# Designing a nanobody against the regulatory protein RecX

The target is the regulatory protein RecX from a Prevotellaceae bacterium, possibly one domain of it. RecX proteins are best known as regulators of the recombinase RecA. The binder is a nanobody, a single antibody domain that reaches its target mainly through three loops, CDR1, CDR2 and CDR3.

The site poses a mixed chemical problem. Arginines and lysines crowd much of it, acidic residues sit among them, and small greasy patches of alanine and phenylalanine lie in between. A binder has to pair with the charges without placing like against like, and still find something to bury.

Every structure and every outcome here is a computed estimate of interface quality; none has been tested in the laboratory.

Target sequence: MKSNDFESLYRRAGAYCARRETCRGDLEKKFRAADIDPDLIDRVLQRLEDEKFIDEQRYARAFVHDKAAFARWGRIKIRNALRLKGISRENIAIALEEEIDEKTYRQTLRDLLAAKLRTLKFDPSDRRATYLAAQKLARFAASRGFEAEAVFSEIDHLSAL

Starting nanobody: QVQLQESGGGLVQPGGSLRLSCSASGSSGIFSGMGWYRQALGKQRELVANIRYNGFTYYIDSVKGRFTISRDNAKNMVYLQMNSLKPEDTAVYFCNALQRPADDDDDEYDYWGQGTQVTVSS

Co-folded model of the target and the binder:
Amino acid sequence: MKSNDFESLYRRAGAYCARRETCRGDLEKKFRAADIDPDLIDRVLQRLEDEKFIDEQRYARAFVHDKAAFARWGRIKIRNALRLKGISRENIAIALEEEIDEKTYRQTLRDLLAAKLRTLKFDPSDRRATYLAAQKLARFAASRGFEAEAVFSEIDHLSAL
Amino acid sequence: QVQLQESGGGLVQPGGSLRLSCSASGSSGIFSGMGWYRQALGKQRELVANIRYNGFTYYIDSVKGRFTISRDNAKNMVYLQMNSLKPEDTAVYFCNALQRPADDDDDEYDYWGQGTQVTVSS
């Protein structure tokens, strides 16, 4: 145990939060890995929440913005990651609705599919090969967390071109 | 490659003001936090102020009410307005930017400027 003193842990945690948006779940995991007493952890986390160093909704919105815009994740992957961090279903839904612009989201998916298509080697005049390529595109986009309806719709538009 | 460049340091009398600026270049992602650290002679580098991408600010107690941090996300600029300067504020001030990689594996990278000297001399 590096420290059991409330003031020492609170000071260290506050310095960590000063530099980045984080959530209760990630901080708790960090403190448990440092073998800190769970009751002390809970007291410090509660104080940090009371003082708005951490805020679940603020974290969820920042996470969605970052992952959608820069990691180019689809909603399903973002939702699953936030659930693993212990973010409530309600706060996840709000963050996804507020931070994802549908037009931008669809453009990201289109760009990813186009880039992936350029890496595939197949005979475009062969209908079976083209079908298999479309299935590879769909699996790729699904692995990044995009919804099946959006994926098939965008693949159809790609084929029409 | 990410590069940070500070400006605005110098020599000032107690009670005076300085404005530090820092530009970040060479990145295609956001900086989750940008801020200022300082290192006085013979001391460890310490955080002075930080501002997150969403505008949330943090200051150490000794500068609260005297220093103001701000950022321009479109230009990747961060600023530190330092008012009512004291001899104790004398230090090299370093710009810092914190960035997460495009994929979330909880990695974070710090980038540092070369530092700018602030001297408050009576």
């Amino acid at each position: 145990m590096k420290s059991n003193d409330f003031e020492s842990l609170y000071r260290r945690a506050g310095a960590y939060c000063a530099r980045r948006e984080t959530c209760r779940g990630d901080l708790e995991k960090k403190f448990r890995a440092a073998d800190i007493d769970p009751d002390l952890i809970d007291r410090v986390l509660q104080r940090l929440e009371d003082e708005k160093f951490i805020d679940e909704q603020r974290y969820a919105r920042a996470f969605v913005h970052d992952k959608a815009a820069f990691a180019r994740w689809g909603r399903i992957k973002i939702r699953n990651a936030l659930r693993l961090k212990g973010i409530s279903r309600e706060n996840i839904a709000i963050a996804l609705e507020e931070e994802i612009d549908e037009k931008t989201y669809r453009q990201t998916l289109r760009d990813l599919l186009a880039a992936k298509l350029r890496t595939l080697k197949f005979d475009p005049s062969d209908r079976r090969a083209t079908y298999l390529a479309a299935q590879k595109l769909a699996r790729f986009a699904a692995s990044r967390g995009f919804e099946a309806e959006a994926v098939f719709s965008e693949i159809d538009h790609l084929s029409a071109l | 490659q990410v590069q940070l460049q500070e400006s605005g340091g110098g020599l000032v009398q107690p009670g005076g003001s300085l404005r530090l600026s820092c530009s970040a270049s060479g990145s295609s992602g956001i900086f989750s936090g940008m801020g200022w650290y300082r290192q006085a002679l013979g001391k460890q580098r310490e955080l002075v102020a930080n501002i997150r991408y969403n505008g949330f600010t943090y200051y150490i107690d000794s500068v609260k009410g005297r220093f103001t941090i701000s950022r321009d996300n479109a230009k990747n600029m961060v600023y530190l307005q330092m008012n009512s300067l004291k001899p104790e504020d004398t230090a090299v001030y370093f710009c810092n930017a914190l960035q997460r990689p495009a994929d979330d594996d909880d990695d974070e990278y710090d980038y540092w400027g070369q530092g700018t000297q602030v001297t408050v001399s009576s």

Numbering runs sequentially along each chain. In the starting model, the binder's CDR1 residue I30 packs against the target's F70. In CDR2, N50 bonds to the backbone of target A18, R52 forms a salt bridge with target E21, and Y58 covers target A18 and F53. In CDR3, L98 lies against target R19 and R20, while E108 and D110 pair with R20 and R19 respectively. This is the first working design.

## Candidate 1: S28N and D106N

Adding the CDR1 mutation S28N and the CDR3 mutation D106N leaves predicted affinity essentially unchanged, so the working design stays as it was. Binder S28 has only a marginal contact with target F70, and D106 sits near target D26, a like charge. Neither asparagine makes a steady contact with the target. Probably little was at stake at either position in this model.

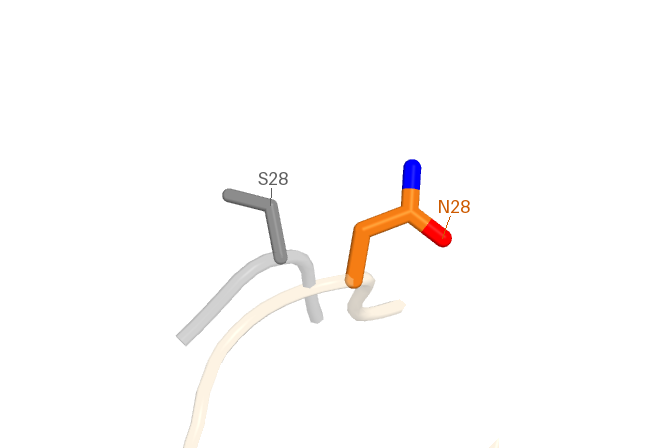
Close-up of S28N, with the old side chain in gray and the new one in orange; target residues would be blue, but none is close enough to be drawn. Here and below, any dashes link polar atoms that lie close in one sampled model; the description keeps to bonds found in a majority of the models.

## Candidate 2: I30S, Y58V and D110S

With I30S in CDR1, Y58V in CDR2 and D110S in CDR3, the candidate is a poorer predicted binder than the working design, which is kept. The original side chains pack on target F70 (I30), pack on target A18 and F53 (Y58), and form a salt bridge with target R19 (D110). The model of the triple mutant is too uncertain to read new contacts from. All three changes trim a side chain that was in use, which may be the problem, but the loss can't be assigned to any one of them.

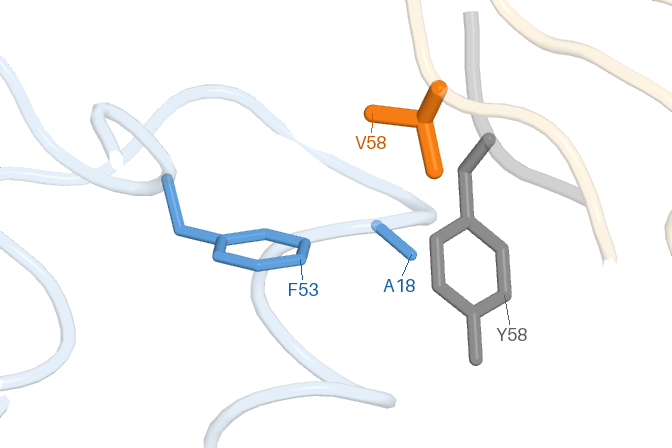
Close-up of Y58V beside target residues A18 and F53.

## Candidate 3: G29R, L98I and D104M

This candidate combines G29R in CDR1 with L98I and D104M in CDR3, and it comes out behind in the prediction; the working design stands. Before the change, binder L98 packs on target R19 and R20, while G29 and D104 only graze target F70 and K67. The new pose is not reliable enough to show what replaced those contacts, so the contacts don't explain the result, and the three mutations can't be separated.

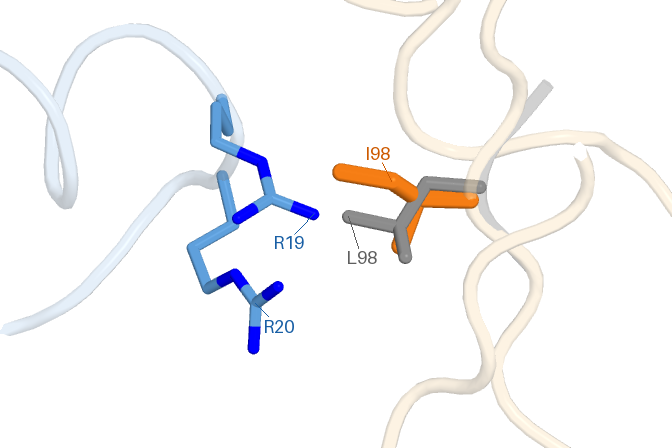
Close-up of L98I beside target residues R19 and R20.

## Candidate 4: N50F and N54L

Two CDR2 asparagines become hydrophobic, N50F and N54L, and the modelled interaction gets stronger. This candidate becomes the working design. Binder N50 had bonded to the backbone of target A18, and N54 to target E21. Now F50 packs on target R19, and L54 packs on target R61 and A62. Binder R52 also gains a hydrogen bond to the backbone of target R20. One plausible reading is that greasy surface buried against alanine and the arginine side chains outweighs the two lost polar bonds. The pair was changed together, so the credit is shared for now.

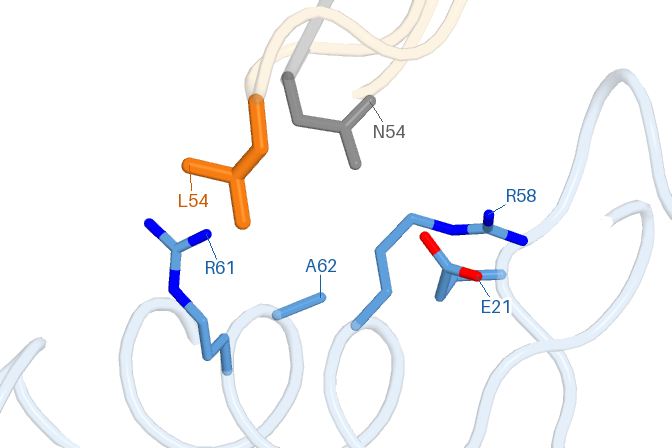
Close-up of N54L beside target residues E21, R58, R61 and A62.

## Candidate 5: F50N

Returning position 50 to asparagine, with L54 kept, weakens the modelled interaction, and F50 stays in the working design. Binder N50 recovers its bond to the backbone of target A18 and its packing there, but the contact between F50 and target R19 is gone. As a single mutation this is informative: with L54 present, the aromatic ring is predicted to be worth more than the polar bond, perhaps because it offers R19 a larger surface.

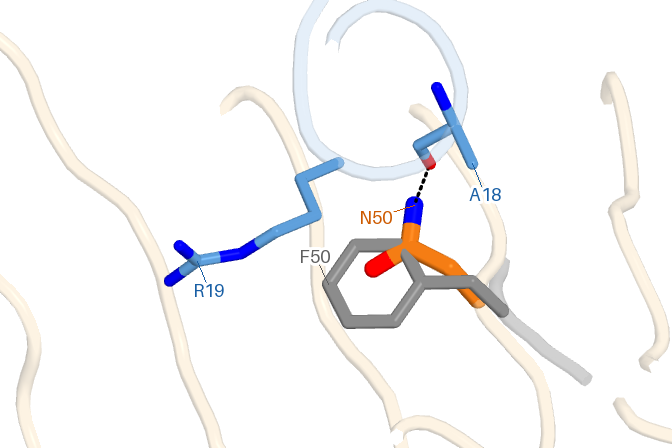
Close-up of F50N beside target residues A18 and R19.

## Candidate 6: F56W

Exchanging one aromatic for a larger one in CDR2, F56W, makes no real difference to predicted affinity, and the working design is retained. Binder F56 packs on target K52 and R58. W56 keeps R58, gives up K52, and picks up target A18 and F53. The swap trades contacts rather than simply adding them, which fits the level result.

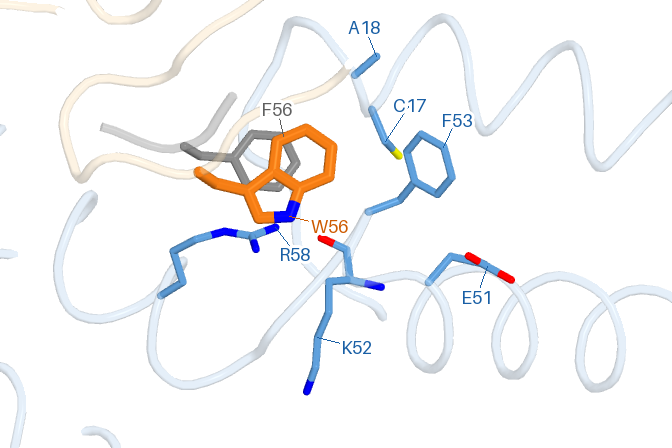
Close-up of F56W beside target residues C17, A18, E51, K52, F53 and R58.

## Candidate 7: F56A and L98R

Pairing F56A in CDR2 with L98R in CDR3 makes a far poorer predicted binder, and the working design is unchanged. Binder F56 had packed on target K52 and R58, and L98 on target R19 and R20. No trustworthy pose emerges for the double mutant. The likely trouble is that alanine removes the aromatic surface while R98 brings positive charge towards two arginines, though the shares of the two mutations are unknown.

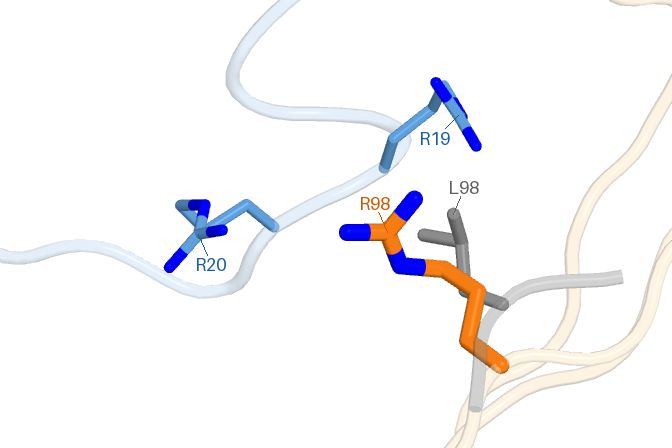
Close-up of L98R beside target residues R19 and R20.

## Candidate 8: I30L

The single CDR1 mutation I30L puts the candidate far ahead in the prediction, and it becomes the working design. Binder I30 packs on target F70 alone; L30 packs on F70 and also on target D66. Elsewhere, binder D104 gains a salt bridge with target K77. The side chain is still greasy and about the same size, so the small local change hardly accounts for so large a gain by itself.

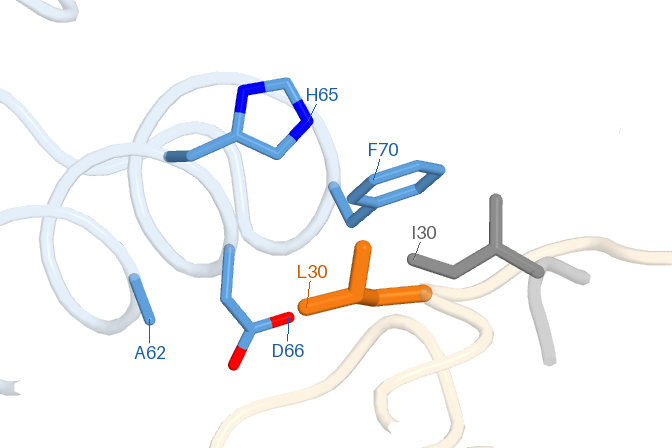
Close-up of I30L beside target residues A62, H65, D66 and F70.

## Candidate 9: G29R, F50L and Y53D

Here G29R in CDR1 joins F50L and Y53D in CDR2, and predicted affinity falls sharply; the working design is kept. R29 does pack on target F70, and L50 touches target A18 as well as R19. D53, however, loses the hydrogen bond that Y53 made to target H65. The whole pose shifts, and binder R52 loses its packing on target R19 and its bond to the backbone of target F53. With three mutations and a moved pose, no single culprit can be named.

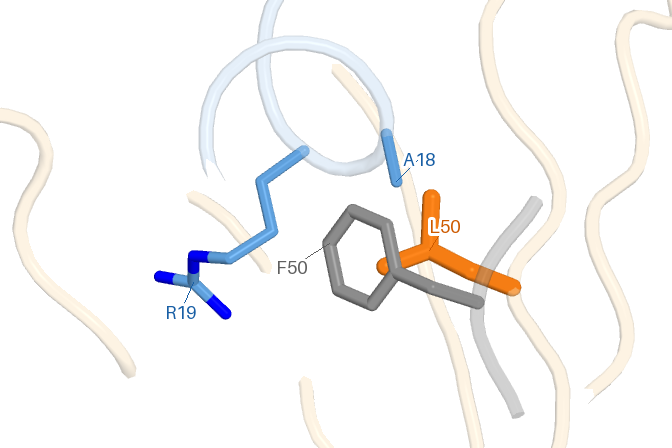
Close-up of F50L beside target residues A18 and R19.

## Candidate 10: G29Y and R52Q

G29Y in CDR1 and R52Q in CDR2 together leave the candidate far behind, so the working design holds. Y29 grazes target F70 much as glycine did. Binder R52 had formed a salt bridge with target E21 and bonded to the backbones of C17, R20 and F53. Q52 bonds only to the backbones of C17 and A18 and packs on E21. A neutral side chain can't replace the salt bridge, a probable part of the loss. Binder R100 also loses its salt bridge with target D66.

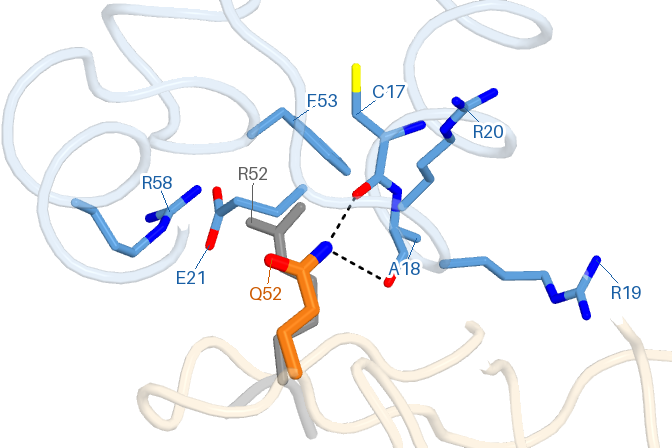
Close-up of R52Q beside target residues C17, A18, R19, R20, E21, F53 and R58.

## Candidate 11: L54F and Y58K

With the CDR2 mutations L54F and Y58K, predicted affinity is lower, and the working design remains. F54 gives up target R58 but reaches H65 and E99 while still packing on R61 and A62. K58 keeps target A18 and loses F53. The loss of an aromatic side chain beside F53 may outweigh what F54 gains, but the pair alone doesn't prove it.

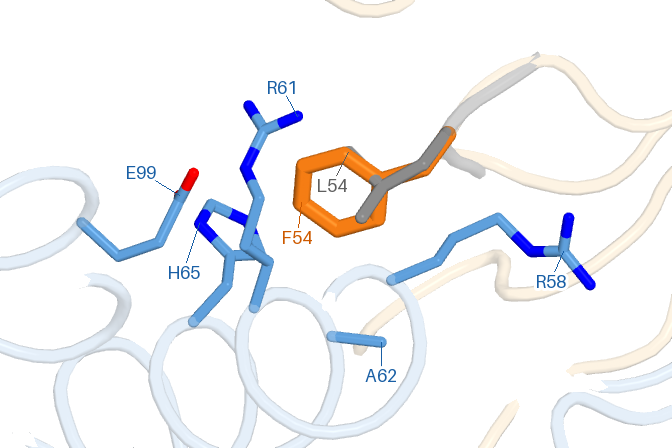
Close-up of L54F beside target residues R58, R61, A62, H65 and E99.

## Candidate 12: Y58V

Y58V on its own is a poorer predicted binder, and Y58 stays. V58 still packs on target A18 but no longer on F53. Since nothing else was mutated, the drop belongs to this position, and the smaller, non-aromatic side chain is a reasonable explanation.

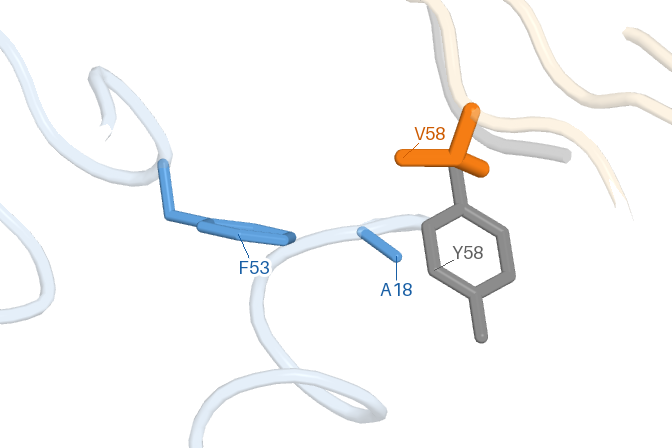
Close-up of Y58V, made in the current working design, beside target residues A18 and F53.

## Candidate 13: R52N, L54F and D104E

Combining R52N and L54F in CDR2 with D104E in CDR3 weakens the modelled interaction severely; the working design is not replaced. N52 keeps only a hydrogen bond to target E21, losing the salt bridge and the backbone bonds. E104 still packs on target W73 but drops its hydrogen bond there and its salt bridge with K77. F54 packs on target R61 and A62. The lost charge pairs probably matter, though their separate weights are unresolved.

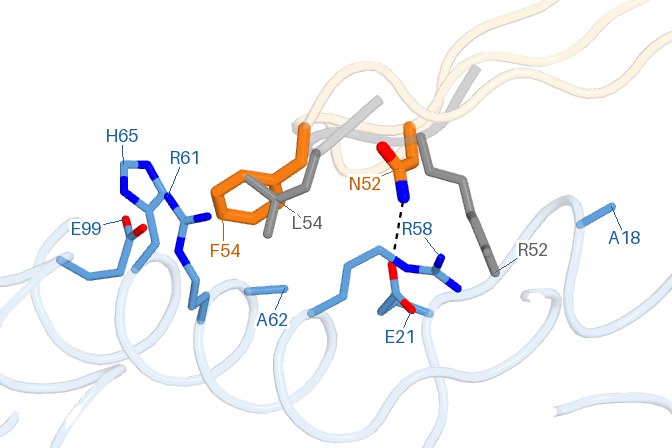
Close-up of R52N and L54F beside target residues A18, E21, R58, R61, A62, H65 and E99.

## Candidate 14: L30F, R52K and L54F

L30F in CDR1, with R52K and L54F in CDR2, comes out ahead in the prediction and becomes the working design. F30 packs on target A62, H65, D66 and F70. K52 keeps the salt bridge with target E21 and the bonds to the backbones of C17, R20 and F53, while losing its packing on R19 and R20. F54 packs on target R58, R61, A62, H65 and E99. Wider aromatic contact with the positive charge at 52 preserved is a plausible reason, but the three mutations share the credit.

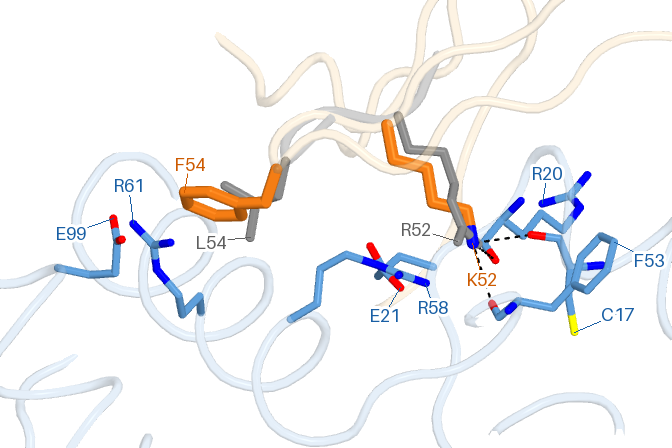
Close-up of R52K and L54F beside target residues C17, R20, E21, F53, R58, R61 and E99.

## Candidate 15: D103S

Replacing a CDR3 acid, D103S, leaves predicted affinity about level, and the working design is kept. Both D103 and S103 only skim target K67 and A71, so little changes locally. Binder D104 gains a salt bridge with target R144, with no visible benefit to the ranking.

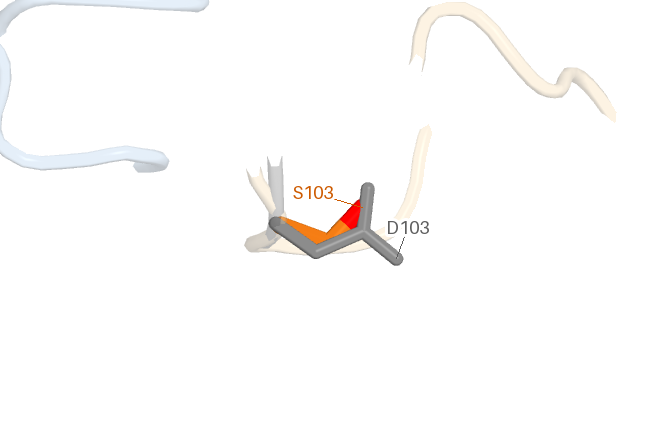
Close-up of D103S; no target residue is close enough to be drawn.

## Candidate 16: F30Y and E108L

F30Y in CDR1 and E108L in CDR3 make a poorer predicted binder, so the working design stands. Y30 still packs on target H65 and D66 but loses A62 and F70. L108 packs on target R20, where E108 had formed a salt bridge. Giving up that charge pair may contribute, but the two mutations are not separated.

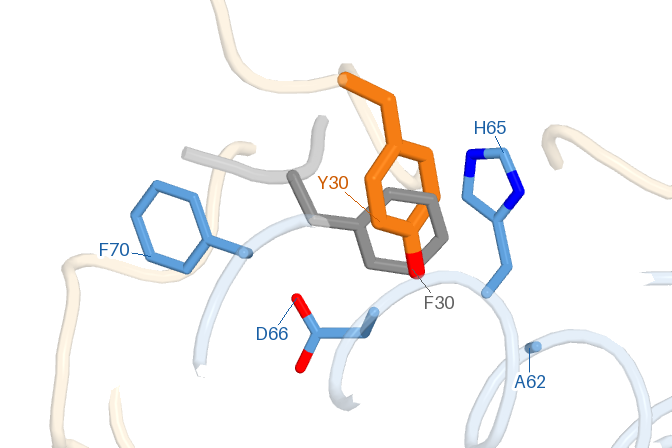
Close-up of F30Y beside target residues A62, H65, D66 and F70.

## The best design

The best design overall is Candidate 14, predicted to be a far better binder than the starting nanobody. It differs by four mutations: I30F, N50F, R52K and N54F.

Final nanobody: QVQLQESGGGLVQPGGSLRLSCSASGSSGFFSGMGWYRQALGKQRELVAFIKYFGFTYYIDSVKGRFTISRDNAKNMVYLQMNSLKPEDTAVYFCNALQRPADDDDDEYDYWGQGTQVTVSS

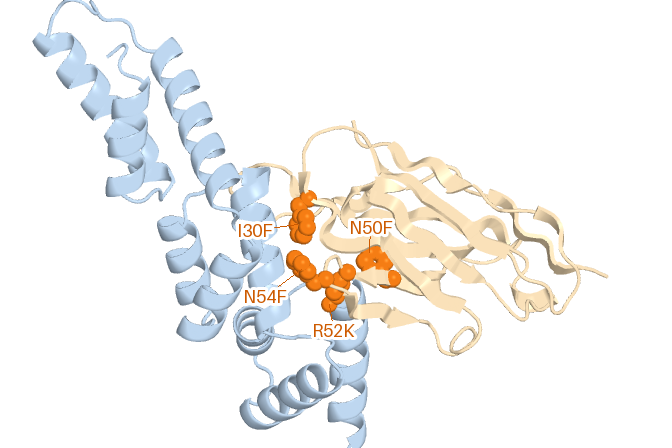
The whole complex, with the target in pale blue, the binder in pale orange, and the side chains that differ from the start as orange spheres.

## What this target wants from a binder

The predictions favor a greasy CDR1 and CDR2 surface framed by well-placed charges. At binder position 30, they favor a hydrophobic side chain facing target F70 and D66: leucine clearly beats isoleucine, and phenylalanine belongs to the best design, while serine and tyrosine appear only in losing combinations. At 50, phenylalanine against target R19 is favored over asparagine. At 58, tyrosine, touching target A18 and F53, is favored over valine. At 56, phenylalanine and tryptophan are predicted to serve equally well.

Position 54 is less settled. Leucine and phenylalanine both occur in improved designs, but phenylalanine also occurs in losing ones, always with other mutations. Position 52 appears to want a positive charge to pair with target E21: arginine and lysine both work in the model, whereas glutamine and asparagine appear only in much weaker combinations.

In CDR3, the best model pairs binder acids D104, D106, E108 and D110 with target lysines and arginines. Keeping D104, E108 and D110 is the cautious choice, since their replacements appear only in losing groups. Not every acid matters equally: D103S changes little, and D106N changed little in the starting design, before D106 had formed its salt bridges. Leucine at 98 is also worth keeping, and arginine there, close to target R19 and R20, is best avoided, though that too was tested only in combination.